# Nanobody substitutions against EngB

The target was the probable GTP-binding protein EngB from Bacillota.

Target sequence: MWLKNVKYLLSAPSKTFWPKDEKKEICIVGRSNVGKSTLINKMTNNKNMAKVSKTPGLTKYLNFFDIDKTYRLVDTPGYGYAKTSKNGNDAFAQMMHEYLYERKNLIAIVLIIDAKVGFTNNDILLLDMVQNANHKTLLITSKTDQLNQKMKHQLKKQVQECNEHYGFMDVIYYSKFDDSYQKVTSAILSIFENESVVQ

Starting nanobody, numbered sequentially along the chain: EVQLVESGGGLVQAGESLRLSCAASGSISNFLEFGWYRQPPGKQREGVAAISNQDVTAYAESVKGRFAISKANAKNTVYLQMNSLRPEDTAVYYCKVIALSGEYWGQGTQVTVSS

Backbone model:
């Protein structure tokens, strides 16, 4: 199972260029190199979508994609990409603040964290912003194949503590070496089918 | 190296039309989006219109219905048809391209609309 007929629409540096329709959308966020592009490729069977996410000059824009002409997926730049952390993080935070507070089509955030790293300070700042904007988060941990049993236990404890605070819609432990991406795809489709646009 | 060359700017009266062109010199592989931006006198640069490689268009509300963005096939050229021009449309207009190789900007062309 995968997200079907995914088509790139446009890249938007600001709300001026956001698509002007009523399609439900989700937004995928995460640190640079967290494995977001690989997961997107597996979920969509579409290498060009992941390429857009990695393109220089697009690392500061929201990238809009249609799913089966019915739903929308929004891909963000990986945060922590900018070497000058204040300027890069400020621009990302401003873009995300505008998006989270003004985008009526948005029904959920999909946050990807690296299982070996856990939650970083930037992940927590984003989760706080998402919570303050009254949006829901689906949590995905990537690269779980790299954990021994002790690390898996530590990750699950950290995830439980964050889940108690943020109230994740679900938590999915993902590895690129198995079919766990199908659980992510199913969760996203369930979100589209069961969630309403936040007013 | 990629260069963008805008043309078609000038001085016109309110209510008239202009057509801007932006042509890429050099090679642009797998372009994703062309856009027009403008910087009014004393103001920050703002987005005007965009067209993706899938022919998806977006417009600023202030120009919707008056401006139309289009592109020429394999020539890597984009156009902005500006109808019913108003004095507030006075600005330096910039072409931008987003490609897999990066983001490129033109030098700008002046559009002045007198009342």
């Amino acid at each position: 199972m995968w997200l079907k007929n995914v088509k790139y629409l446009l890249s938007a540096p600001s709300k001026t260029f956001w698509p002007k329709d009523e399609k439900k959308e989700i937004c995928i966020v995460g640190r640079s190199n967290v494995g977001k592009s690989t997961l997107i490729n597996k979920m969509t069977n579409n290498k060009n979508m992941a390429k857009v996410s990695k393109t220089p000059g697009l690392t500061k824009y929201l990238n809009f994609f249609d799913i089966d002409k019915t739903y929308r997926l929004v891909d963000t730049p990986g945060y922590g990409y900018a070497k000058t952390s204040k300027n890069g993080n400020d621009a990302f935070a401003q873009m995300m603040h505008e998006y989270l507070y003004e985008r009526k089509n948005l029904i959920a955030i999909v946050l990807i964290i690296d299982a070996k790293v856990g939650f970083t300070n930037n992940d927590i700042l984003l989760l706080d912003m998402v919570q303050n904007a009254n949006h829901k988060t689906l949590l995905i941990t990537s690269k779980t194949d790299q954990l021994n049993q002790k690390m898996k236990h530590q990750l699950k404890k950290q995830v439980q503590e964050c889940n108690e605070h943020y109230g994740f819609m679900d938590v999915i432990y993902y590895s690129k070496f198995d079919d766990s991406y199908q659980k992510v795809t199913s969760a996203i489709l369930s979100i589209f089918e069961n969630e309403s646009v936040v007013q | 190296e990629v260069q963008l060359v805008e043309s078609g700017g000038g001085l016109v009266q309110a209510g008239e039309s202009l057509r801007l062109s932006c042509a890429a010199s050099g090679s642009i592989s797998n372009f994703l989006e062309f856009g027009w931006y403008r910087q009014p006198p004393g103001k920050q640069r703002e987005g005007v219109a965009a067209i993706s490689n899938q022919d998806v268009t977006a417009y600023a509300e202030s120009v919707k219905g008056r401006f139309a963005i289009s592109k020429a096939n394999a020539k890597n050229t984009v156009y902005l048809q500006m109808n019913s021009l108003r004095p507030e449309d006075t600005a330096v207009y910039y072409c931008k391209v987003i490609a897999l190789s990066g983001e490129y900007w033109g030098q700008g062309t002046q559009v002045t609309v007198s009342s």

All structures and outcomes here came from computational predictions, not from measurements of affinity.

## I98T

With I98T on the binder, predicted binding fell relative to the starting nanobody, which remained the reference, meaning the best design so far. In CDR3, I98 had rested against target L58 and Y61. Threonine is shorter and more polar, and probably suited that hydrophobic patch less well, although the variant could not be placed reliably enough to tell.

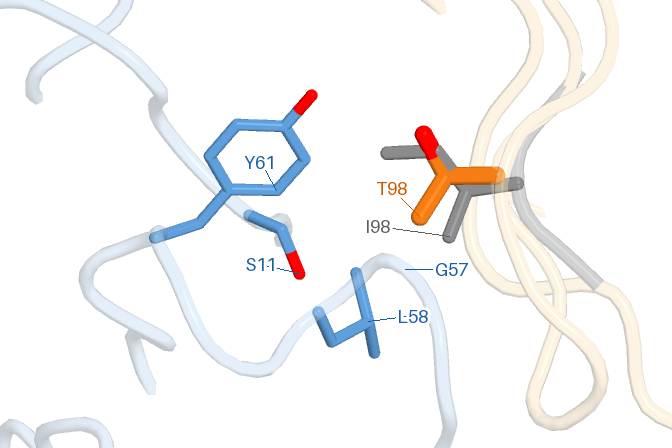
I98T overlaid on the reference pose, with the old side chain gray, the new one orange, and target S11, G57, L58 and Y61 blue. These views use one predicted model apiece and draw its polar contacts as dashes; the discussion ignores those that don't recur across predictions.

## S52G

With S52G, the complex was predicted to form more readily. The CDR2 serine had hydrogen-bonded to the backbone of target L9 and lain against L10, whereas glycine only grazed them. Its binder neighbor N53, however, gained hydrogen bonds to the backbones of target Y8 and L9. Removing the side chain may have let the loop settle along this target strand. This design became the reference.

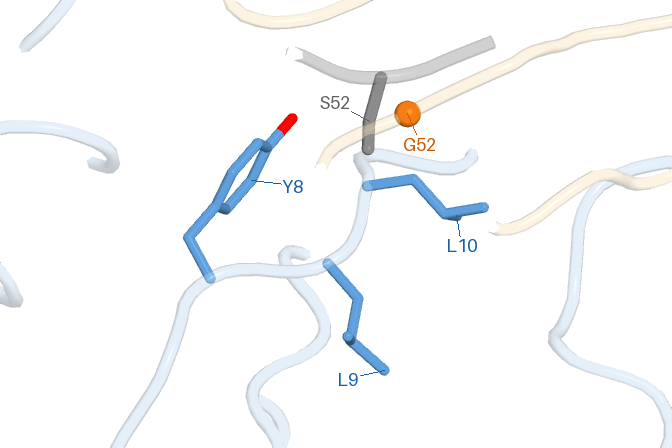
S52G beside target Y8, L9 and L10.

## S101Q

Adding S101Q to the reference left its modelled grip on the target about the same. Both serine and glutamine at this CDR3 position only brushed target P56, so the longer side chain found no new partner. The substitution was not kept.

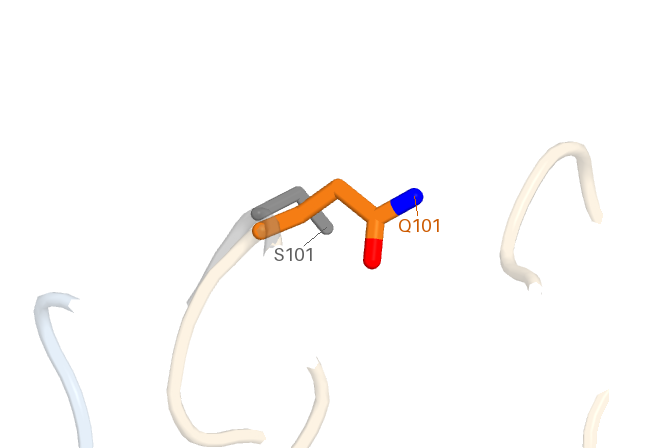
S101Q, with no target residue near enough to draw.

## E33Q

The predicted grip of the E33Q variant tightened. Like the glutamate before it, this CDR1 glutamine hydrogen-bonded to target Y8 and the S11 backbone while resting on L10. The contacts therefore did not explain the gain, though a neutral amide may be easier to bury beside a leucine than a charged carboxylate. E33Q was carried forward.

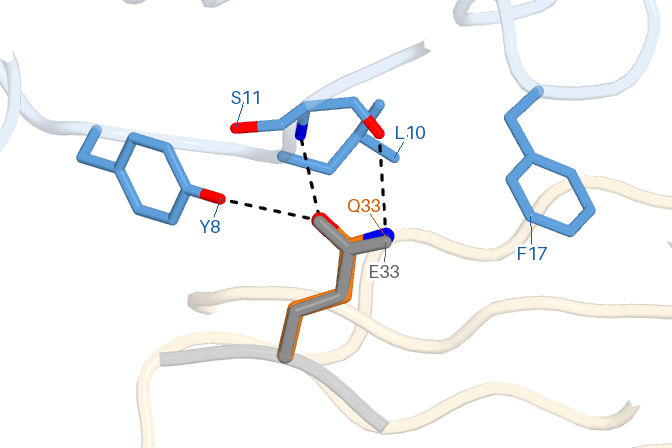
E33Q among target Y8, L10, S11 and F17.

## L32M + A58F

In the L32M + A58F variant, the computed interaction was greatly weakened. Binder L32 in CDR1 had touched target Y8, and binder A58 in CDR2 had touched target F17. No dependable pose emerged for the variant. Phenylalanine might have crowded the space beside F17, but its effect could not be separated from the methionine's. Both were dropped.

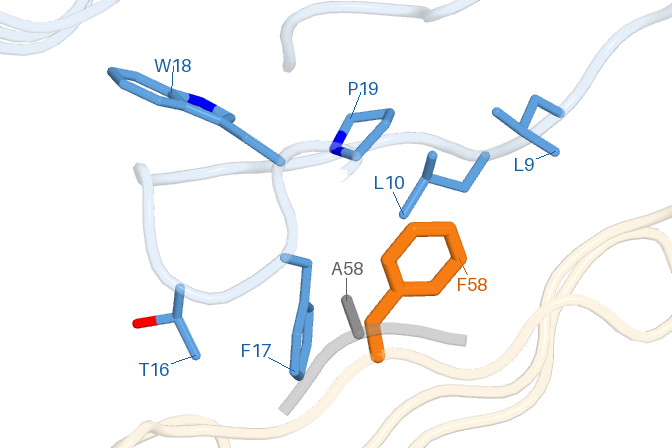
A58F with target L9, L10 and T16 through P19.

## Y59W

Predicted binding rose with Y59W. The CDR2 tyrosine had made only glancing contact with target T16. Tryptophan lay against target K20, and its backbone formed hydrogen bonds with K20 and the T16 backbone. The broad indole ring plausibly suited the lysine's aliphatic stem and helped align the main chain with this target loop. Y59W joined the reference.

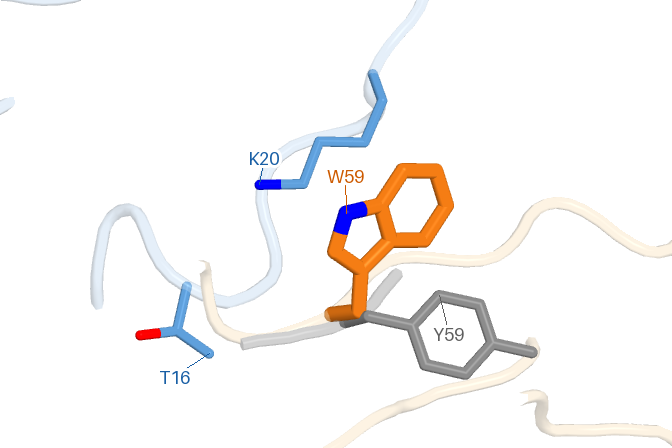
Y59W next to target T16 and K20.

## N53P + A58V

The binder carrying N53P + A58V was expected to form its complex more readily. In CDR2, proline gave up the asparagine's hydrogen bonds to target Y8 and L9, keeping only nonpolar contact with Y8. Valine extended the alanine's contact with target F17 to include L10 and K20. Binder L32 also gained contact with target L58, and binder Q54 with target K7.

Better hydrophobic filling or a stiffer loop could have outweighed the lost bonds, but neither substitution was tested alone. The pair entered the reference.

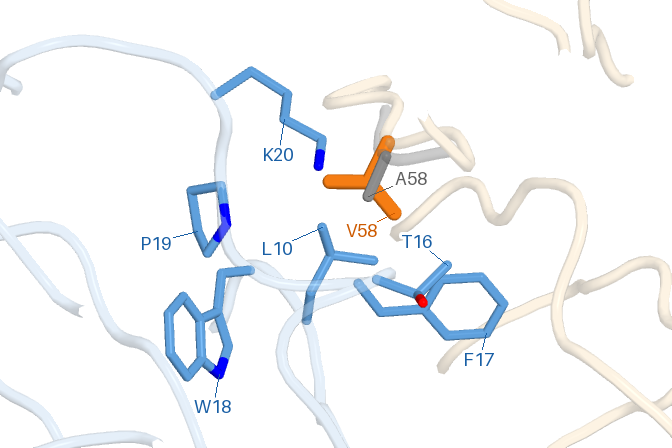
A58V with target L10 and T16 through K20.

## T57K + S101V

Grafting T57K + S101V onto the reference loosened its predicted grip. Before and after, binder position 57 in CDR2 hardly reached target K20, and position 101 in CDR3 hardly reached target P56. Binder E103, though, lost its packing against target G57 and Y61. Charge repulsion near K20 or a shift in CDR3 could have contributed, and the cause stayed unresolved. Neither substitution was retained.

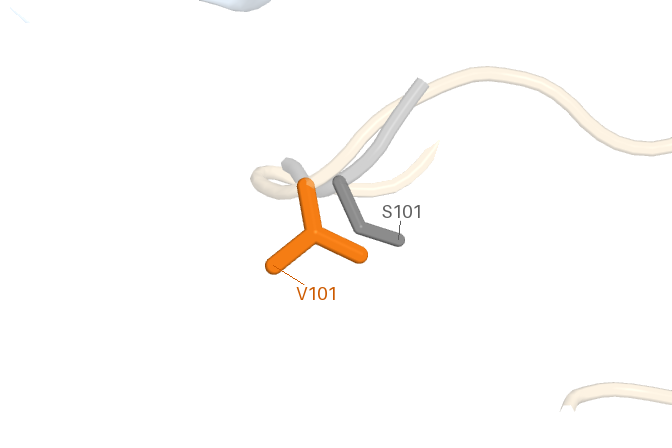
S101V, with no target residue within drawing range.

## I51Y

The modelled grip of the I51Y variant loosened sharply. The CDR2 isoleucine had scarcely met target L10, and tyrosine made no consistent target contact. Elsewhere, binder L32 lost target L58, binder Q54 lost target L9, and binder W59 lost its hydrogen bond to target K20. This position usually faces the nanobody core, so the larger ring probably disturbed the loops' support. The reference kept I51.

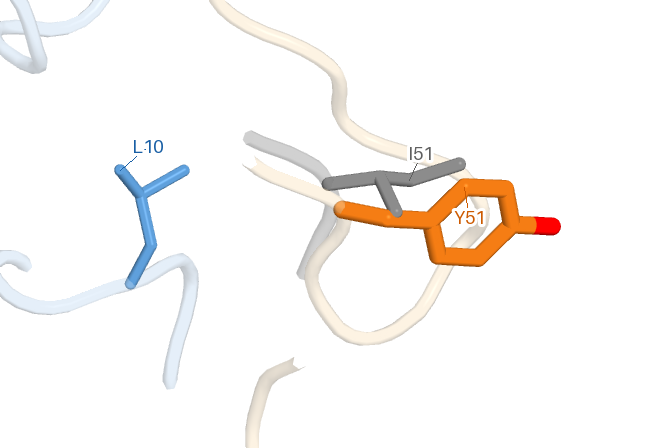
I51Y near target L10.

## G52L + Q54D

In the G52L + Q54D variant, the predicted interaction was much weaker. Within CDR2, G52 had sat lightly against target L9 and L10, while Q54 had packed against target K7 and L9. Aspartate might in principle pair with K7, but the complex was too uncertain to read. Leucine may have blocked the close approach that glycine allowed, though aspartate could have shared the blame. Both were discarded.

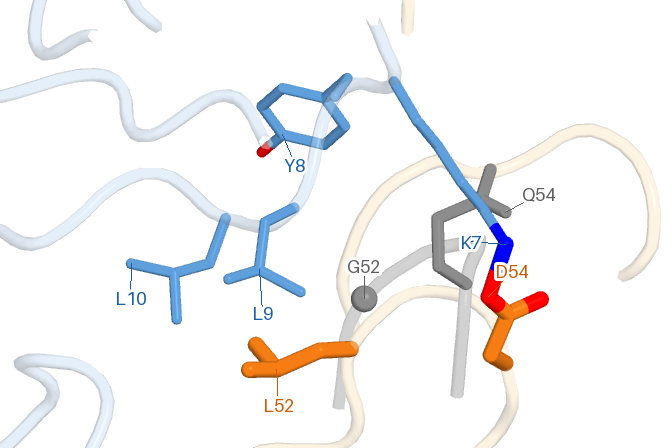
G52L + Q54D along target K7, Y8, L9 and L10.

## G52L + L100V

Computed binding dropped steeply with G52L + L100V. Leucine again replaced the glycine beside target L9 and L10, while valine shortened the CDR3 side chain that had touched target T55. This variant also lacked a trustworthy pose. Two large losses sharing G52L, together with the gain from S52G, suggested little room at binder position 52, although leucine was never isolated. The reference stood.

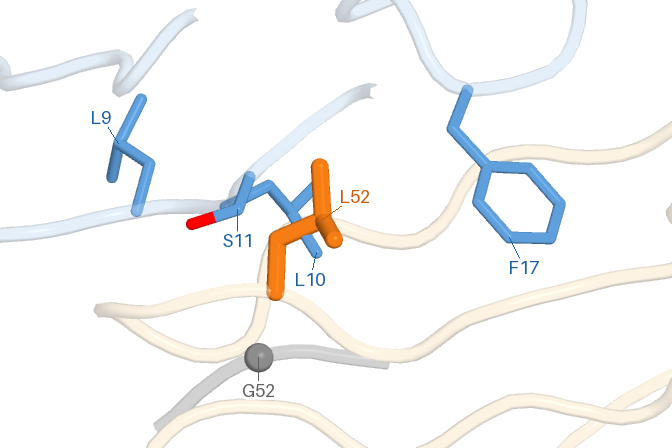
G52L overlaid on the reference pose, with target L9, L10, S11 and F17.

## Q33Y

With Q33Y, the complex was predicted to form far less readily. The CDR1 tyrosine reached target F17 but forfeited the glutamine's hydrogen bonds to target Y8 and S11 and its contact with L10. Binder L32 picked up target V52, while binder E103 lost both its hydrogen bond and its packing with target Y61. A rigid ring apparently could not replace a slender polar side chain here, and Q33 stayed.

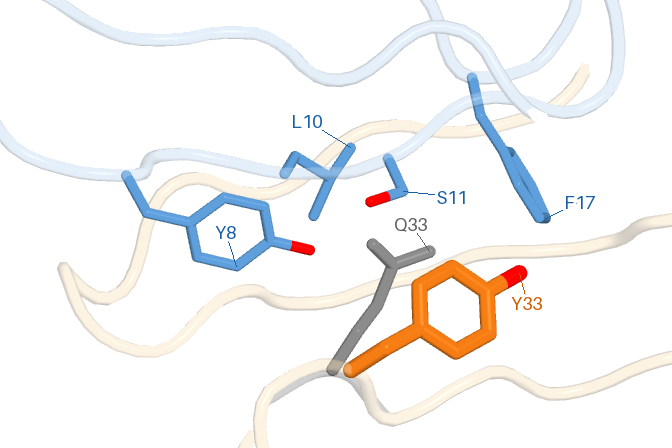
Q33Y among target Y8, L10, S11 and F17.

## V58A + W59Y

Putting V58A + W59Y into the reference loosened its computed grip. These CDR2 reversions left alanine touching only target F17, without L10 or K20, and tyrosine merely skimming target T16, with no hydrogen bond to K20. Binder L32 traded target L58 for V52, and binder E103 lost target G57. The result supported keeping valine and tryptophan together, without apportioning their value.

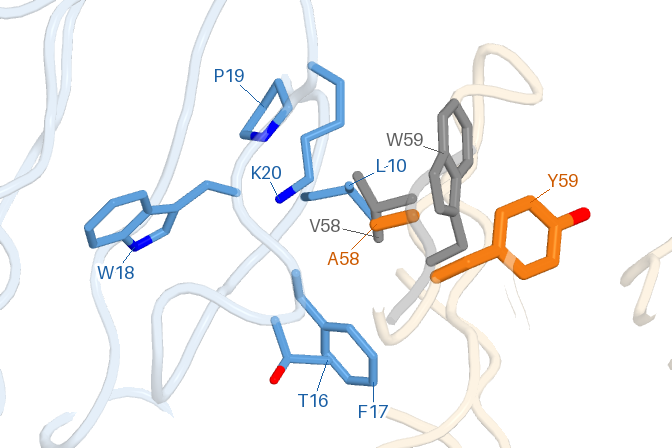
V58A + W59Y with target L10 and T16 through K20.

## L32F

The predicted grip of the L32F variant neither tightened nor loosened appreciably. The CDR1 phenylalanine kept the leucine's contacts with target Y8 and L58 and added target K51, V52 and T55. Binder Q33 also came to rest against target S11. The site evidently had room for a ring, but the broader contact brought no clear benefit, and leucine was retained.

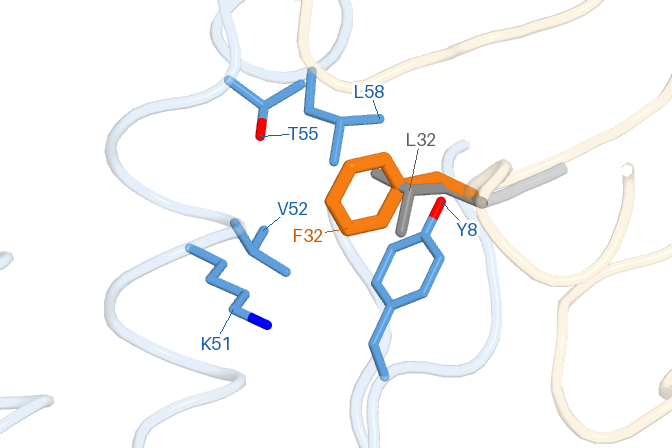
L32F with target Y8, K51, V52, T55 and L58.

## A99Q + L100P

In the A99Q + L100P variant, the modelled interaction was roughly preserved. In CDR3, glutamine was as marginal to target T55 as alanine had been, and proline reduced the leucine's packing on T55 to a light touch on T55 and P56. Binder L32 lost target L58, and binder E103 lost its salt bridge to target K60 and its packing on Y61. The contacts did not explain why these losses cost so little. The pair was not adopted.

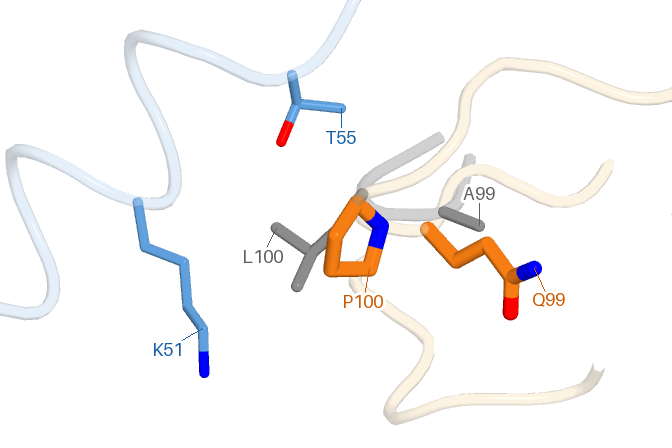
A99Q + L100P near target K51 and T55.

## A50V

Predicted binding declined with A50V. Both side chains at this CDR2 position met target F17, but with valine, binder Q54 lost target L9 and binder V56 lost target L10. Binder L32 also exchanged target L58 for V52. The branched side chain may have acted as a wedge, easing CDR2 off the target strand. Alanine was kept.

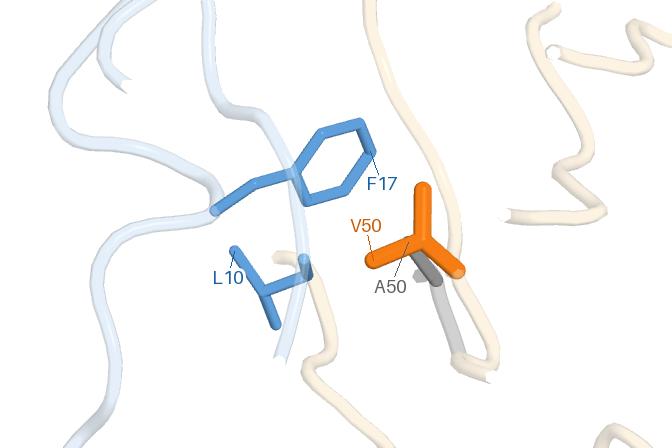
A50V beside target L10 and F17.

## The resulting nanobody

The best design combined E33Q, S52G, N53P, A58V and Y59W. It was predicted to bind far better than the starting nanobody, with a confidently modelled interface.

Final sequence: EVQLVESGGGLVQAGESLRLSCAASGSISNFLQFGWYRQPPGKQREGVAAIGPQDVTVWAESVKGRFAISKANAKNTVYLQMNSLRPEDTAVYYCKVIALSGEYWGQGTQVTVSS

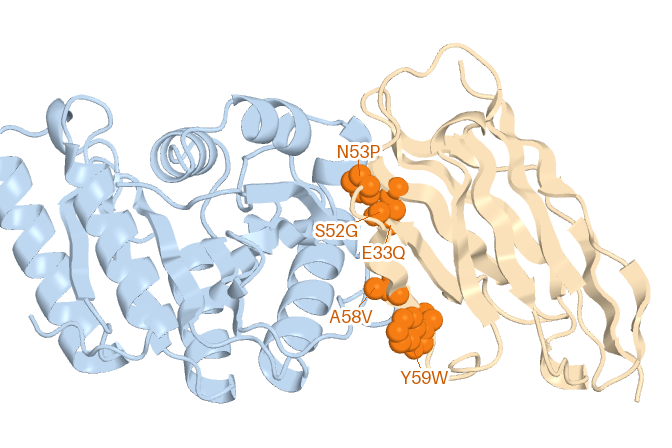
The final complex, with the target pale blue, the binder pale orange and side chains that differ from the start as orange spheres.

## What the predictions favored for EngB

Along the target's K7–S11 strand, the predictions favored a neutral hydrogen-bonding glutamine at binder position 33 and glycine at 52, with binder P53, Q54 and V56 lying against the strand. Around target F17 and K20, they favored graded sizes on the binder: alanine at 50, valine at 58 (introduced alongside P53) and tryptophan at 59. Framework Y37 also met F17 but was never varied.

At target L58, the predictions favored hydrophobic isoleucine over threonine at binder position 98, while leucine and phenylalanine served about equally at 32. Binder K96 and E103 hydrogen-bonded to target Y61, and E103 paired with target K60, although one design lost that salt bridge at little predicted cost. Binder positions 99 to 101 offered no gain in the substitutions tried.

The substitutions to avoid, by these predictions, were chiefly those adding bulk where the binder already fitted closely or supported its own loops: tyrosine at 33 or 51, valine at 50 and, on the evidence of paired substitutions only, leucine at 52 and possibly phenylalanine at 58.